# Tuning a two-helix minibinder against a DUF2493 protein

The target is a DUF2493 domain-containing protein, and the sequence shown may be just one domain of it.

Target sequence: MAAGGVSKILACGGREYRDYRRLSSVLDNLCHERGWIVGSPDGLWMPNVTVISGMARGADTLAVDWATDNFCPTLKFYADWDTHGKAAGPIRNQQMIDEGKPDLVVAFPGGRGTADMVRRSRKAGIEVVEILA

The binding site has a polar, acidic helical stretch, with D65, T68, D69 and N70. Beside it lie largely hydrophobic loops carrying V38, G39, S40, L44, W45, M46, F71 and C72.

Starting sequence of the 69-residue binder: MTKEEAKKEFIIEIKEFIEIIKLMENFIEKMEESGDYKHLERQKKKLEKVKEEMKEFIENFKKKIKELQ

This is the structural model for those sequences.
């Protein structure tokens, strides 16, 4: 029910992704287009979402910066490299789906980790928007 | 537009400003309490800008209501 919850966006992308202005524009536009806002669409408004982040460098960190700059809560998921070694990334990605329960995944340009997140999200039936370079 | 219509629209818009300002203030308070100062200057600047927009909205409403009398 739309009134019962705030939509959740999982943002992912490359560890070298640095384009905050592009990321901010994409997330702003998505929130506005989908009505995930507080205020008036034609007047004063702010994004009204929770941002799910895997807390890697790059896109993950920029998304948290965007959320904080826009007064949006975050749900942060950390890979436990000490416990899981090479499997830590994929495990964290699945945790974001299972525990974060995103309504939308936005994938900025990235590599294998981003591809893993996209694949898992689609398998779970979650809408994915892939942002091209 | 009637005076009563203008007042109803004003009340709706003011409630939206107040809701947004409270949300921003609560978020800033949480950031200060947690020691997360990285964004604080920008957040406070954004809050002040919204407060100024509300002030201008109120002044414009005062002008509009005089014209309707």
């Amino acid at each position: 029910m739309a009134a019962g919850g705030v939509s959740k966006i999982l943002a992912c992308g490359g560890r070298e992704y640095r384009d905050y202005r592009r990321l901010s524009s994409v997330l702003d536009n998505l929130c506005h287009e989908r009505g995930w806002i507080v205020g008036s669409p034609d007047g004063l408004w702010m994004p009204n979402v929770t941002v799910i982040s895997g807390m890697a460098r790059g896109a993950d960190t920029l998304a948290v910066d965007w959320a904080t700059d826009n007064f949006c809560p975050t749900l942060k998921f950390y890979a436990d490299w000490d416990t899981h070694g090479k499997a830590a990334g994929p495990i964290r990605n699945q945790q974001m789906i299972d525990e974060g329960k995103p309504d939308l995944v936005v994938a900025f340009p990235g590599g294998r980790g981003t591809a893993d997140m996209v694949r898992r999200s689609r398998k779970a039936g979650i809408e994915v928007v892939e942002i091209l370079a | 537009m009637t005076k009563e219509e203008a007042k109803k629209e004003f009340i709706i818009e003011i409630k939206e400003f107040i809701e947004i300002i409270k949300l921003m203030e609560n978020f800033i308070e949480k950031m200060e309490e947690s020691g997360d100062y990285k964004h604080l200057e920008r957040q406070k600047k954004k809050l002040e800008k919204v407060k100024e927009e509300m002030k201008e909205f109120i002044e414009n409403f005062k002008k509009k209501i005089k014209e309707l009398q």

The binder's first helix lies mainly along the loops, while its second faces the acidic stretch and reaches across to target F71 and L44. Each mutant is made from, and compared with, the parent sequence, meaning the best design so far. All structures and effects described here are model predictions, and none has been checked by experiment.

## The second helix and the acidic stretch

Q: What does Q43E do to the starting binder?

A: The modelled interaction gets much weaker. Binder Q43 hydrogen-bonds to the backbone of target T68 and rests against F71, whereas the mutant has no reliable predicted placement. Glutamate lacks the amide's hydrogen-bond donor and brings negative charge near target D69, and either could explain the loss.

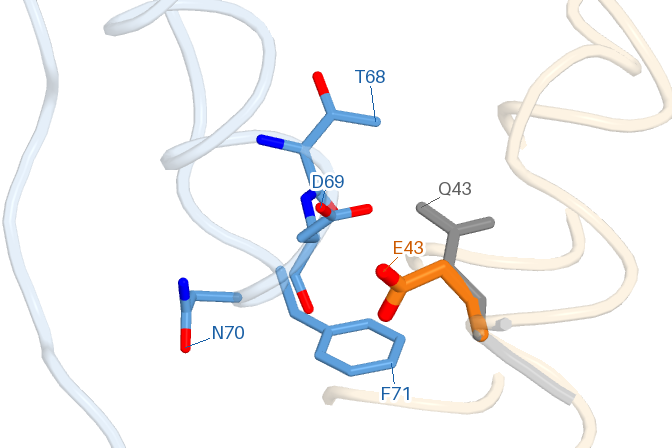
Q43E laid onto the earlier design's pose near target T68, D69, N70 and F71, with the old side chain gray, the new one orange and target residues blue. Only one of the repeated predictions is pictured each time, with dashes for its possible hydrogen bonds; the text follows the consensus of the predictions, so the two can differ.

Q: What happens with R42V, one position earlier?

A: The modelled interaction gets stronger, and this mutant becomes the parent sequence. Binder R42 forms a salt bridge with target D69, while valine simply packs against that residue. The salt bridge is evidently dispensable, perhaps because an exposed ion pair gains little over contact with water.

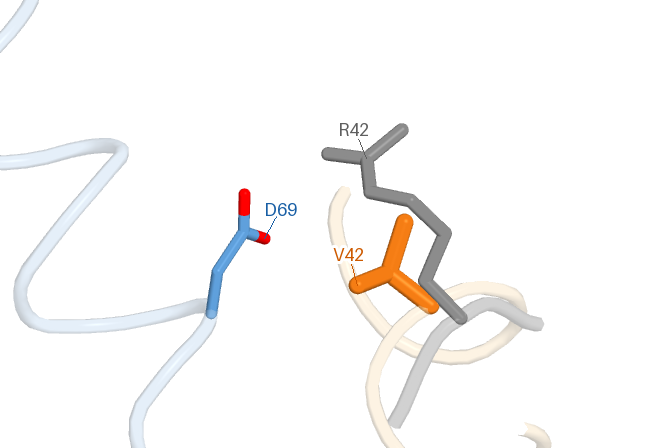
R42V beside target D69.

Q: How does H39Y fare?

A: It greatly weakens the modelled interaction. Binder H39 touches target D65 and T68 and hydrogen-bonds to D69, but tyrosine keeps only T68. Binder V42, K46 and V50 also lose contacts, though I20 and L23 gain some. The larger ring probably fits poorly and shifts the second helix.

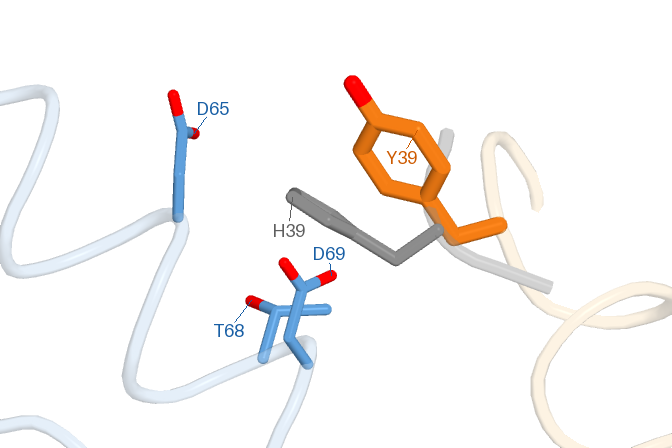
H39Y with target D65, T68 and D69.

Q: What about H39Q/Q43M?

A: This pair leaves the modelled interaction far weaker, with no dependable binding geometry. It replaces both the histidine that bonds to target D69 and the glutamine that bonds to the T68 backbone. Methionine cannot donate that bond, but the blame cannot be divided between the mutations.

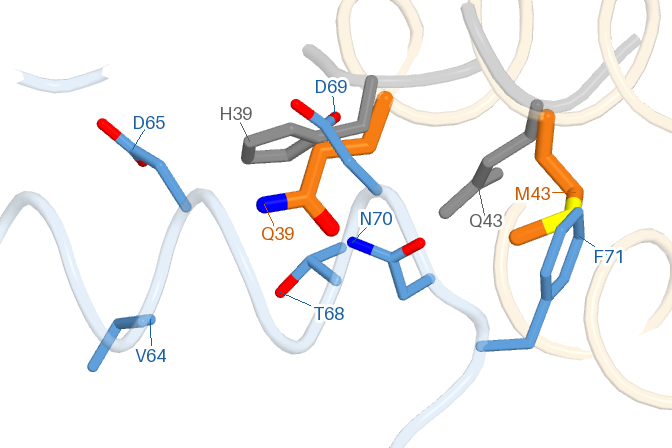
H39Q/Q43M laid onto the earlier design's pose, near target D65, T68, D69 and F71.

## Contacts with the loops and the neighboring helix

Q: What is the effect of F17H, in the first helix?

A: The modelled interaction strengthens, so F17H joins R42V in the parent sequence. Histidine lies against target L44 just as phenylalanine does, and binder I20 gains a contact with target W45. A smaller, more polar ring may let the helix settle closer to this loop.

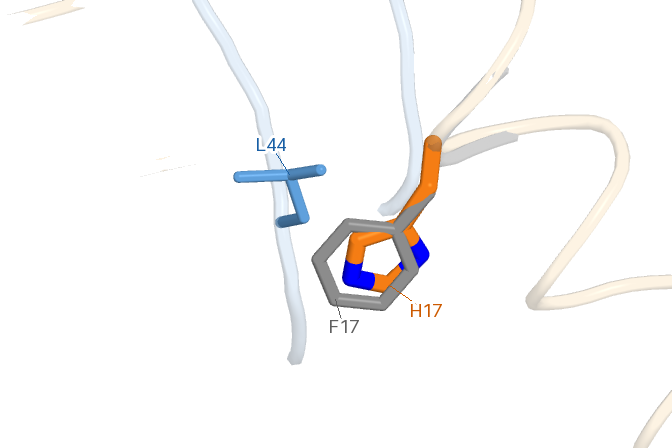
F17H next to target L44.

Q: What does Q43E do with H17 and V42 in place?

A: Again the modelled interaction is far weaker. The parent's Q43 still bonds to the target T68 backbone and touches F71, and the mutant cannot be placed with confidence. Seeing this in two backgrounds supports a need for a donor, or an intolerance of negative charge, here.

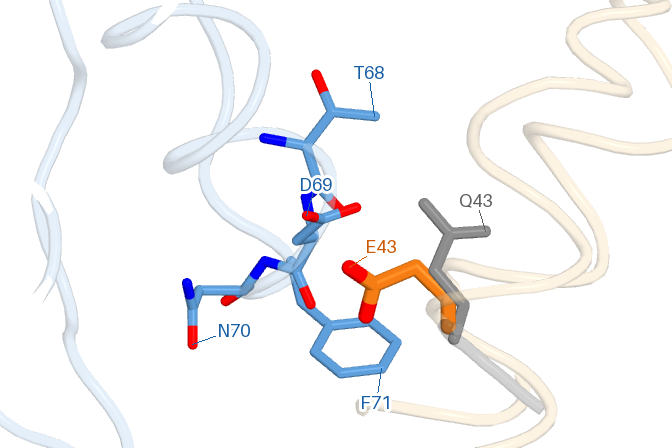
Q43E laid onto the earlier design's pose beside target T68, D69, N70 and F71.

Q: How does the binder respond to M24R?

A: Its modelled interaction weakens sharply. Binder M24 packs against target M46 and F71, and with arginine no convincing complex emerges. Burying a charge between these hydrophobic side chains is probably costly.

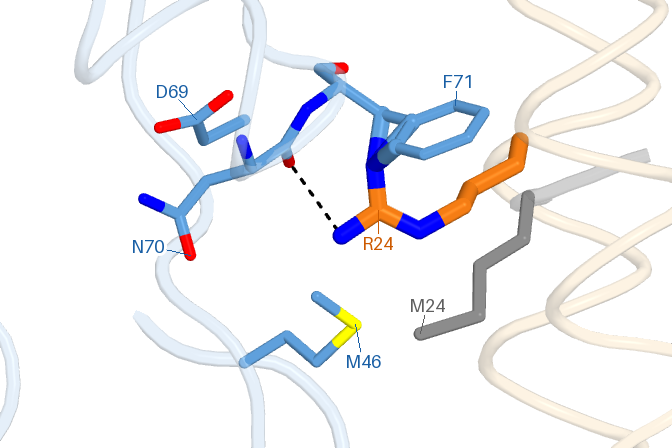
M24R near target M46, D69, N70 and F71.

Q: What comes of F27Y?

A: The result is a much weaker modelled interaction. Binder F27 contacts target F71 and C72, whereas tyrosine keeps only F71, and binder M31 loses touch with target T68. The added hydroxyl may disturb how the ring sits in this background.

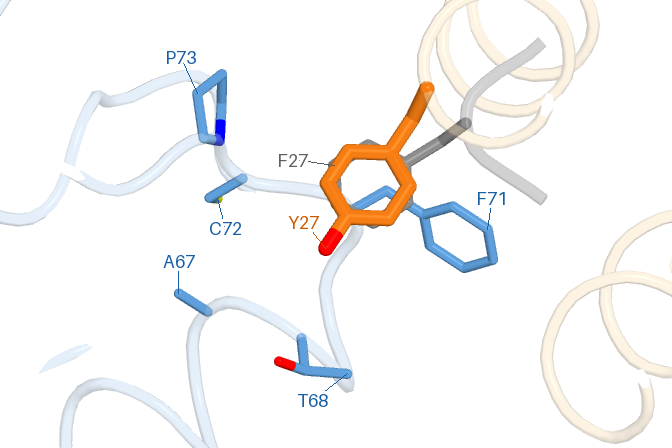
F27Y among target A67, T68, F71, C72 and P73.

Q: What does H17F/H39P do?

A: It makes the modelled interaction weaker. The restored binder F17 still touches target L44, but P39 holds none of histidine's contacts with target D65, T68 and D69. Binder M31, V42 and K46 lose contacts too, while I20 and L23 gain some on the loops. Proline can distort a helix, but this mutant also undoes the helpful F17H, so both may contribute.

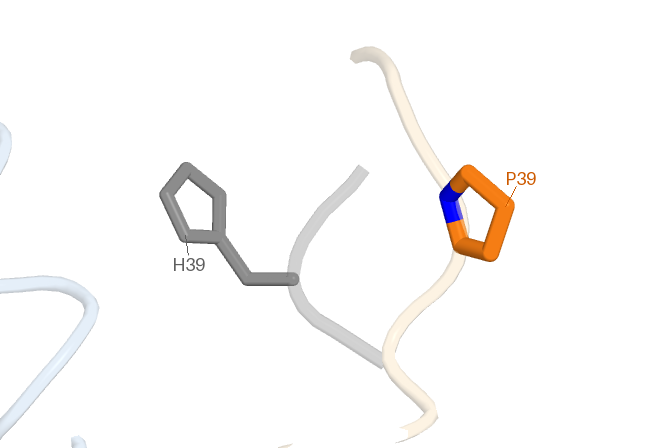
H39P, with the old binder laid onto the new pose and no target residue close enough to be drawn.

Q: What follows from K46L, in the second helix?

A: The modelled interaction becomes far weaker, and the binder's placement is uncertain. Binder K46 packs on target F71 and hydrogen-bonds to N70 and the D69 backbone. Leucine could offer hydrophobic contact, but it lacks the reach and the charged, hydrogen-bonding tip that this spot seems to need.

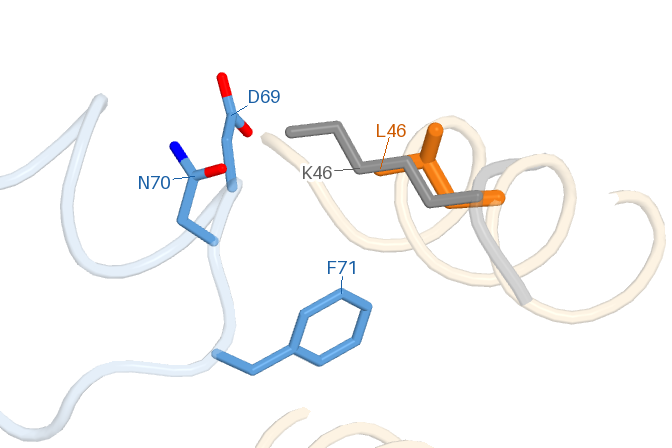
K46L laid onto the earlier design's pose near target D69, N70 and F71.

Q: How does F27Y/E53N compare with the parent sequence?

A: The modelled interaction is essentially unchanged, and the parent is kept. Binder Y27 now touches target F71, C72 and P73, while N53 gives up glutamate's marginal contact with L44. Binder E16 gains contacts with target G43 and L44, but I20, L23 and M31 each lose one. Since F27Y alone is so damaging, E53N appears to compensate, though the contacts do not show how.

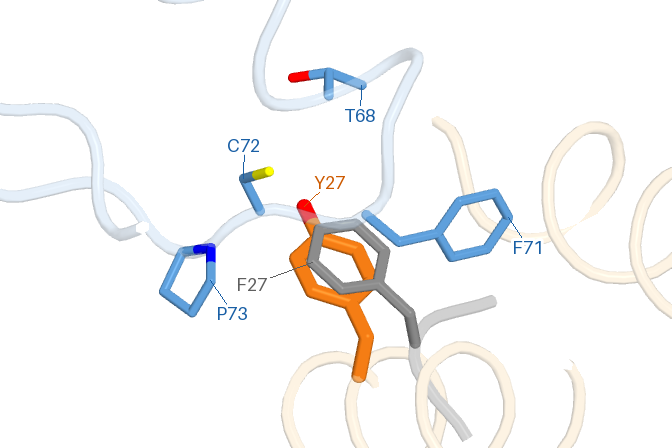
F27Y in the double mutant, with target T68, F71, C72 and P73.

Q: What does H39Y do now that the parent carries H17?

A: Once more the modelled interaction is much weaker, this time without a trustworthy placement. The parent's H39 packs on target D65 and T68 and bonds to D69. Tyrosine's greater length probably keeps it from reproducing that arrangement in either background.

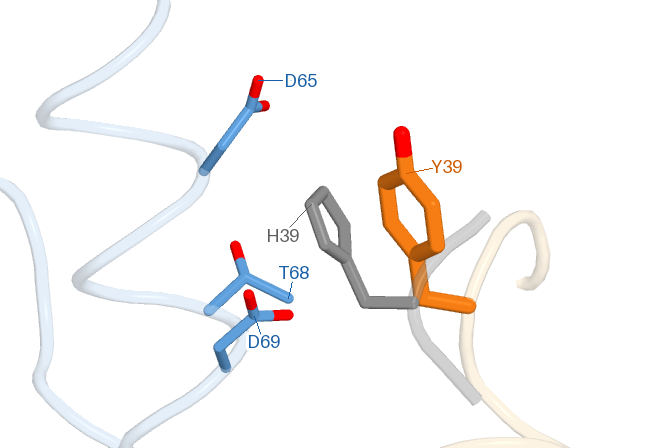
H39Y beside target D65, T68 and D69.

Q: What is the outcome of M24R/E48K?

A: A far weaker modelled interaction results, with no well-defined complex. Binder M24, which packs on target M46 and F71, is replaced again, while E48 has no lasting target contact to lose. M24R alone is enough for such a loss, and E48K does not rescue it.

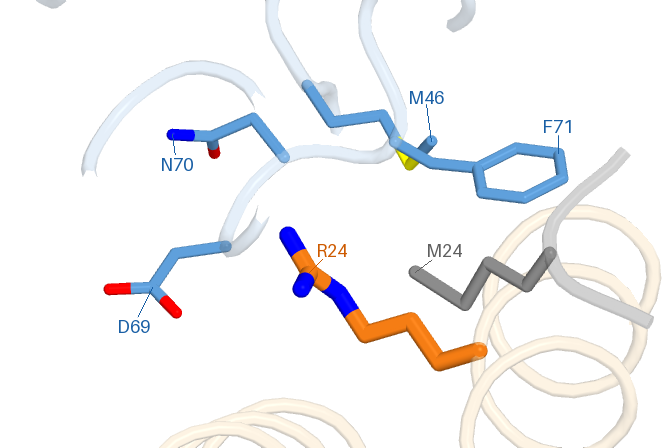
M24R in the double mutant, near target M46, D69, N70 and F71.

Q: What happens with E53V, farther along the second helix?

A: The modelled interaction gets weaker. Binder E53 only grazes target L44, and valine packs against it. However, binder E16, I20 and L23 lose their contacts with target G39, W45 and V38, respectively. The local gain may come at the expense of the first helix's fit.

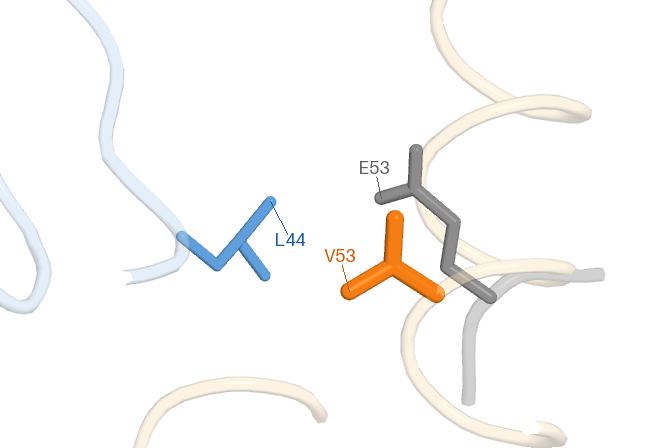
E53V beside target L44.

Q: How does M24Y fare?

A: It weakens the modelled interaction greatly and leaves the binding geometry unresolved. Binder M24 fits against target M46 and F71 with a flexible, nonpolar side chain. Arginine and tyrosine are both larger and have polar ends, so size, polarity or both may be the problem.

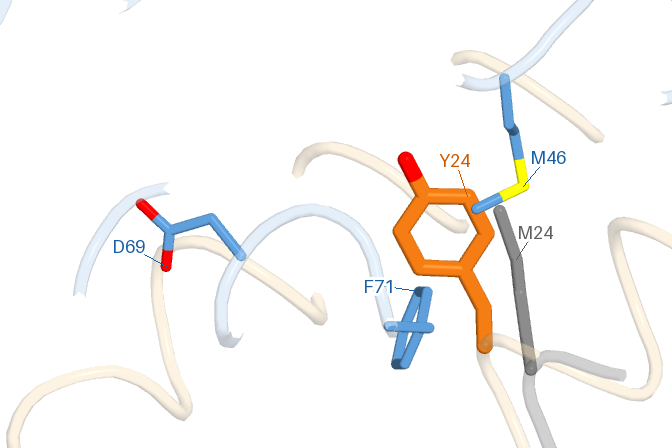
M24Y near target M46, D69 and F71.

Q: What about V42R/Q43T?

A: Here the modelled interaction is far weaker, and no reliable arrangement is predicted. The parent's V42 packs on target D69, and its Q43 engages the T68 backbone and F71. The starting binder sits on the target with R42, so suspicion falls on threonine's short reach, but Q43T is not tested alone.

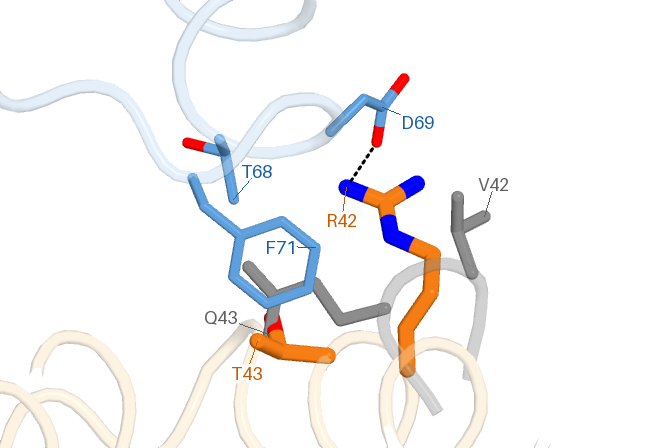
V42R/Q43T with target T68, D69 and F71.

Q: What does I20D do in the first helix?

A: The modelled interaction weakens drastically. Binder I20 nestles against target V38, L44 and W45, and the aspartate mutant finds no convincing place on the target. A short, charged side chain probably both removes hydrophobic packing and pays a price for leaving water.

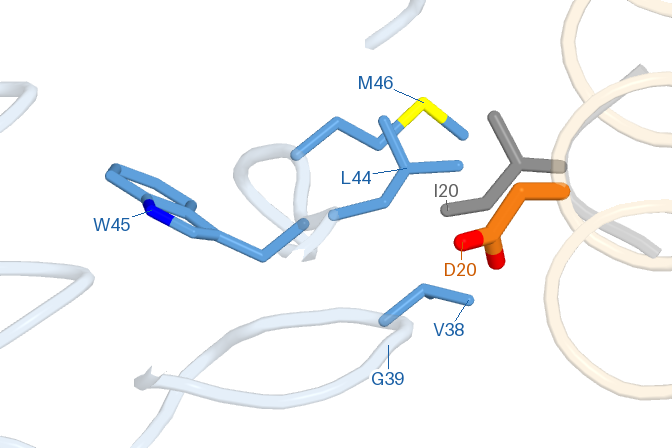
I20D laid onto the earlier design's pose among target V38, G39, L44, W45 and M46.

Q: What is the effect of V50A/E53I?

A: The modelled interaction gets stronger, and both mutations enter the parent sequence. Binder A50 retains valine's contact with target L44, and I53 packs on L44 where glutamate only brushes it. Binder I20 gains target M46, while K46 trades its hydrogen bond to the D69 backbone for packing against that residue. The smaller alanine may make room for isoleucine, which would fit the setback with E53V beside V50, but neither mutation is tested alone.

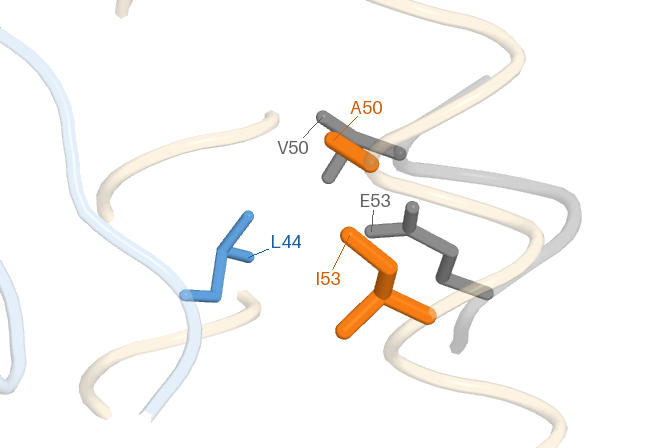
V50A/E53I around target L44.

## The whole interface

The best design carries F17H/R42V/V50A/E53I. Its modelled interaction is far stronger than the starting binder's, and its interface is predicted with confidence.

Final sequence: MTKEEAKKEFIIEIKEHIEIIKLMENFIEKMEESGDYKHLEVQKKKLEKAKEIMKEFIENFKKKIKELQ

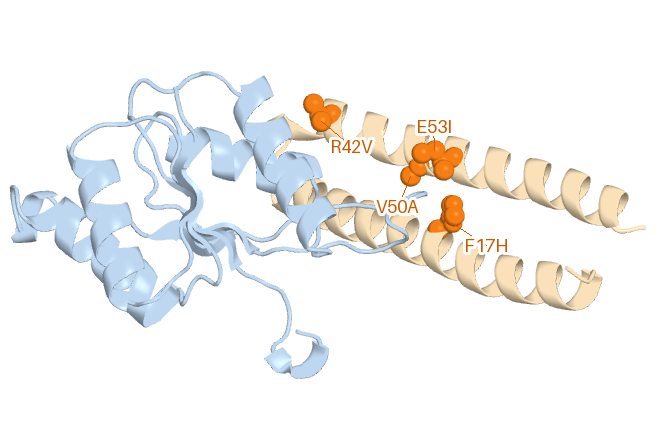
The whole final complex, with the target pale blue, the binder pale orange and the side chains that differ from the start as orange spheres.

## What this target wants from a binder

Against the loops, the predictions favor nonpolar side chains on the first helix. Binder I20 covers target V38, L44, W45 and M46, binder M24 lies against M46 and F71, and binder F27 meets T68, F71 and C72. Binder L23, I28 and M31 extend this surface without having been varied.

Along the acidic stretch, they favor well-placed hydrogen-bond donors: binder H39 for target D69, Q43 for the T68 backbone and K46 for N70. Binder K38 keeps a salt bridge to target D65, although its importance is untested. At binder position 42, a compact valine is preferred to arginine despite the lost salt bridge.

Around target L44, the predictions favor histidine over phenylalanine at binder position 17, together with the pairing of A50 and I53.

They argue against aspartate at binder position 20, arginine or tyrosine at 24, tyrosine at 39, glutamate at 43 and leucine at 46. Tyrosine at 27 is tolerated only alongside E53N among these mutants, and valine at 53 is unfavorable on its own, so a new contact is best judged by what happens across the whole interface.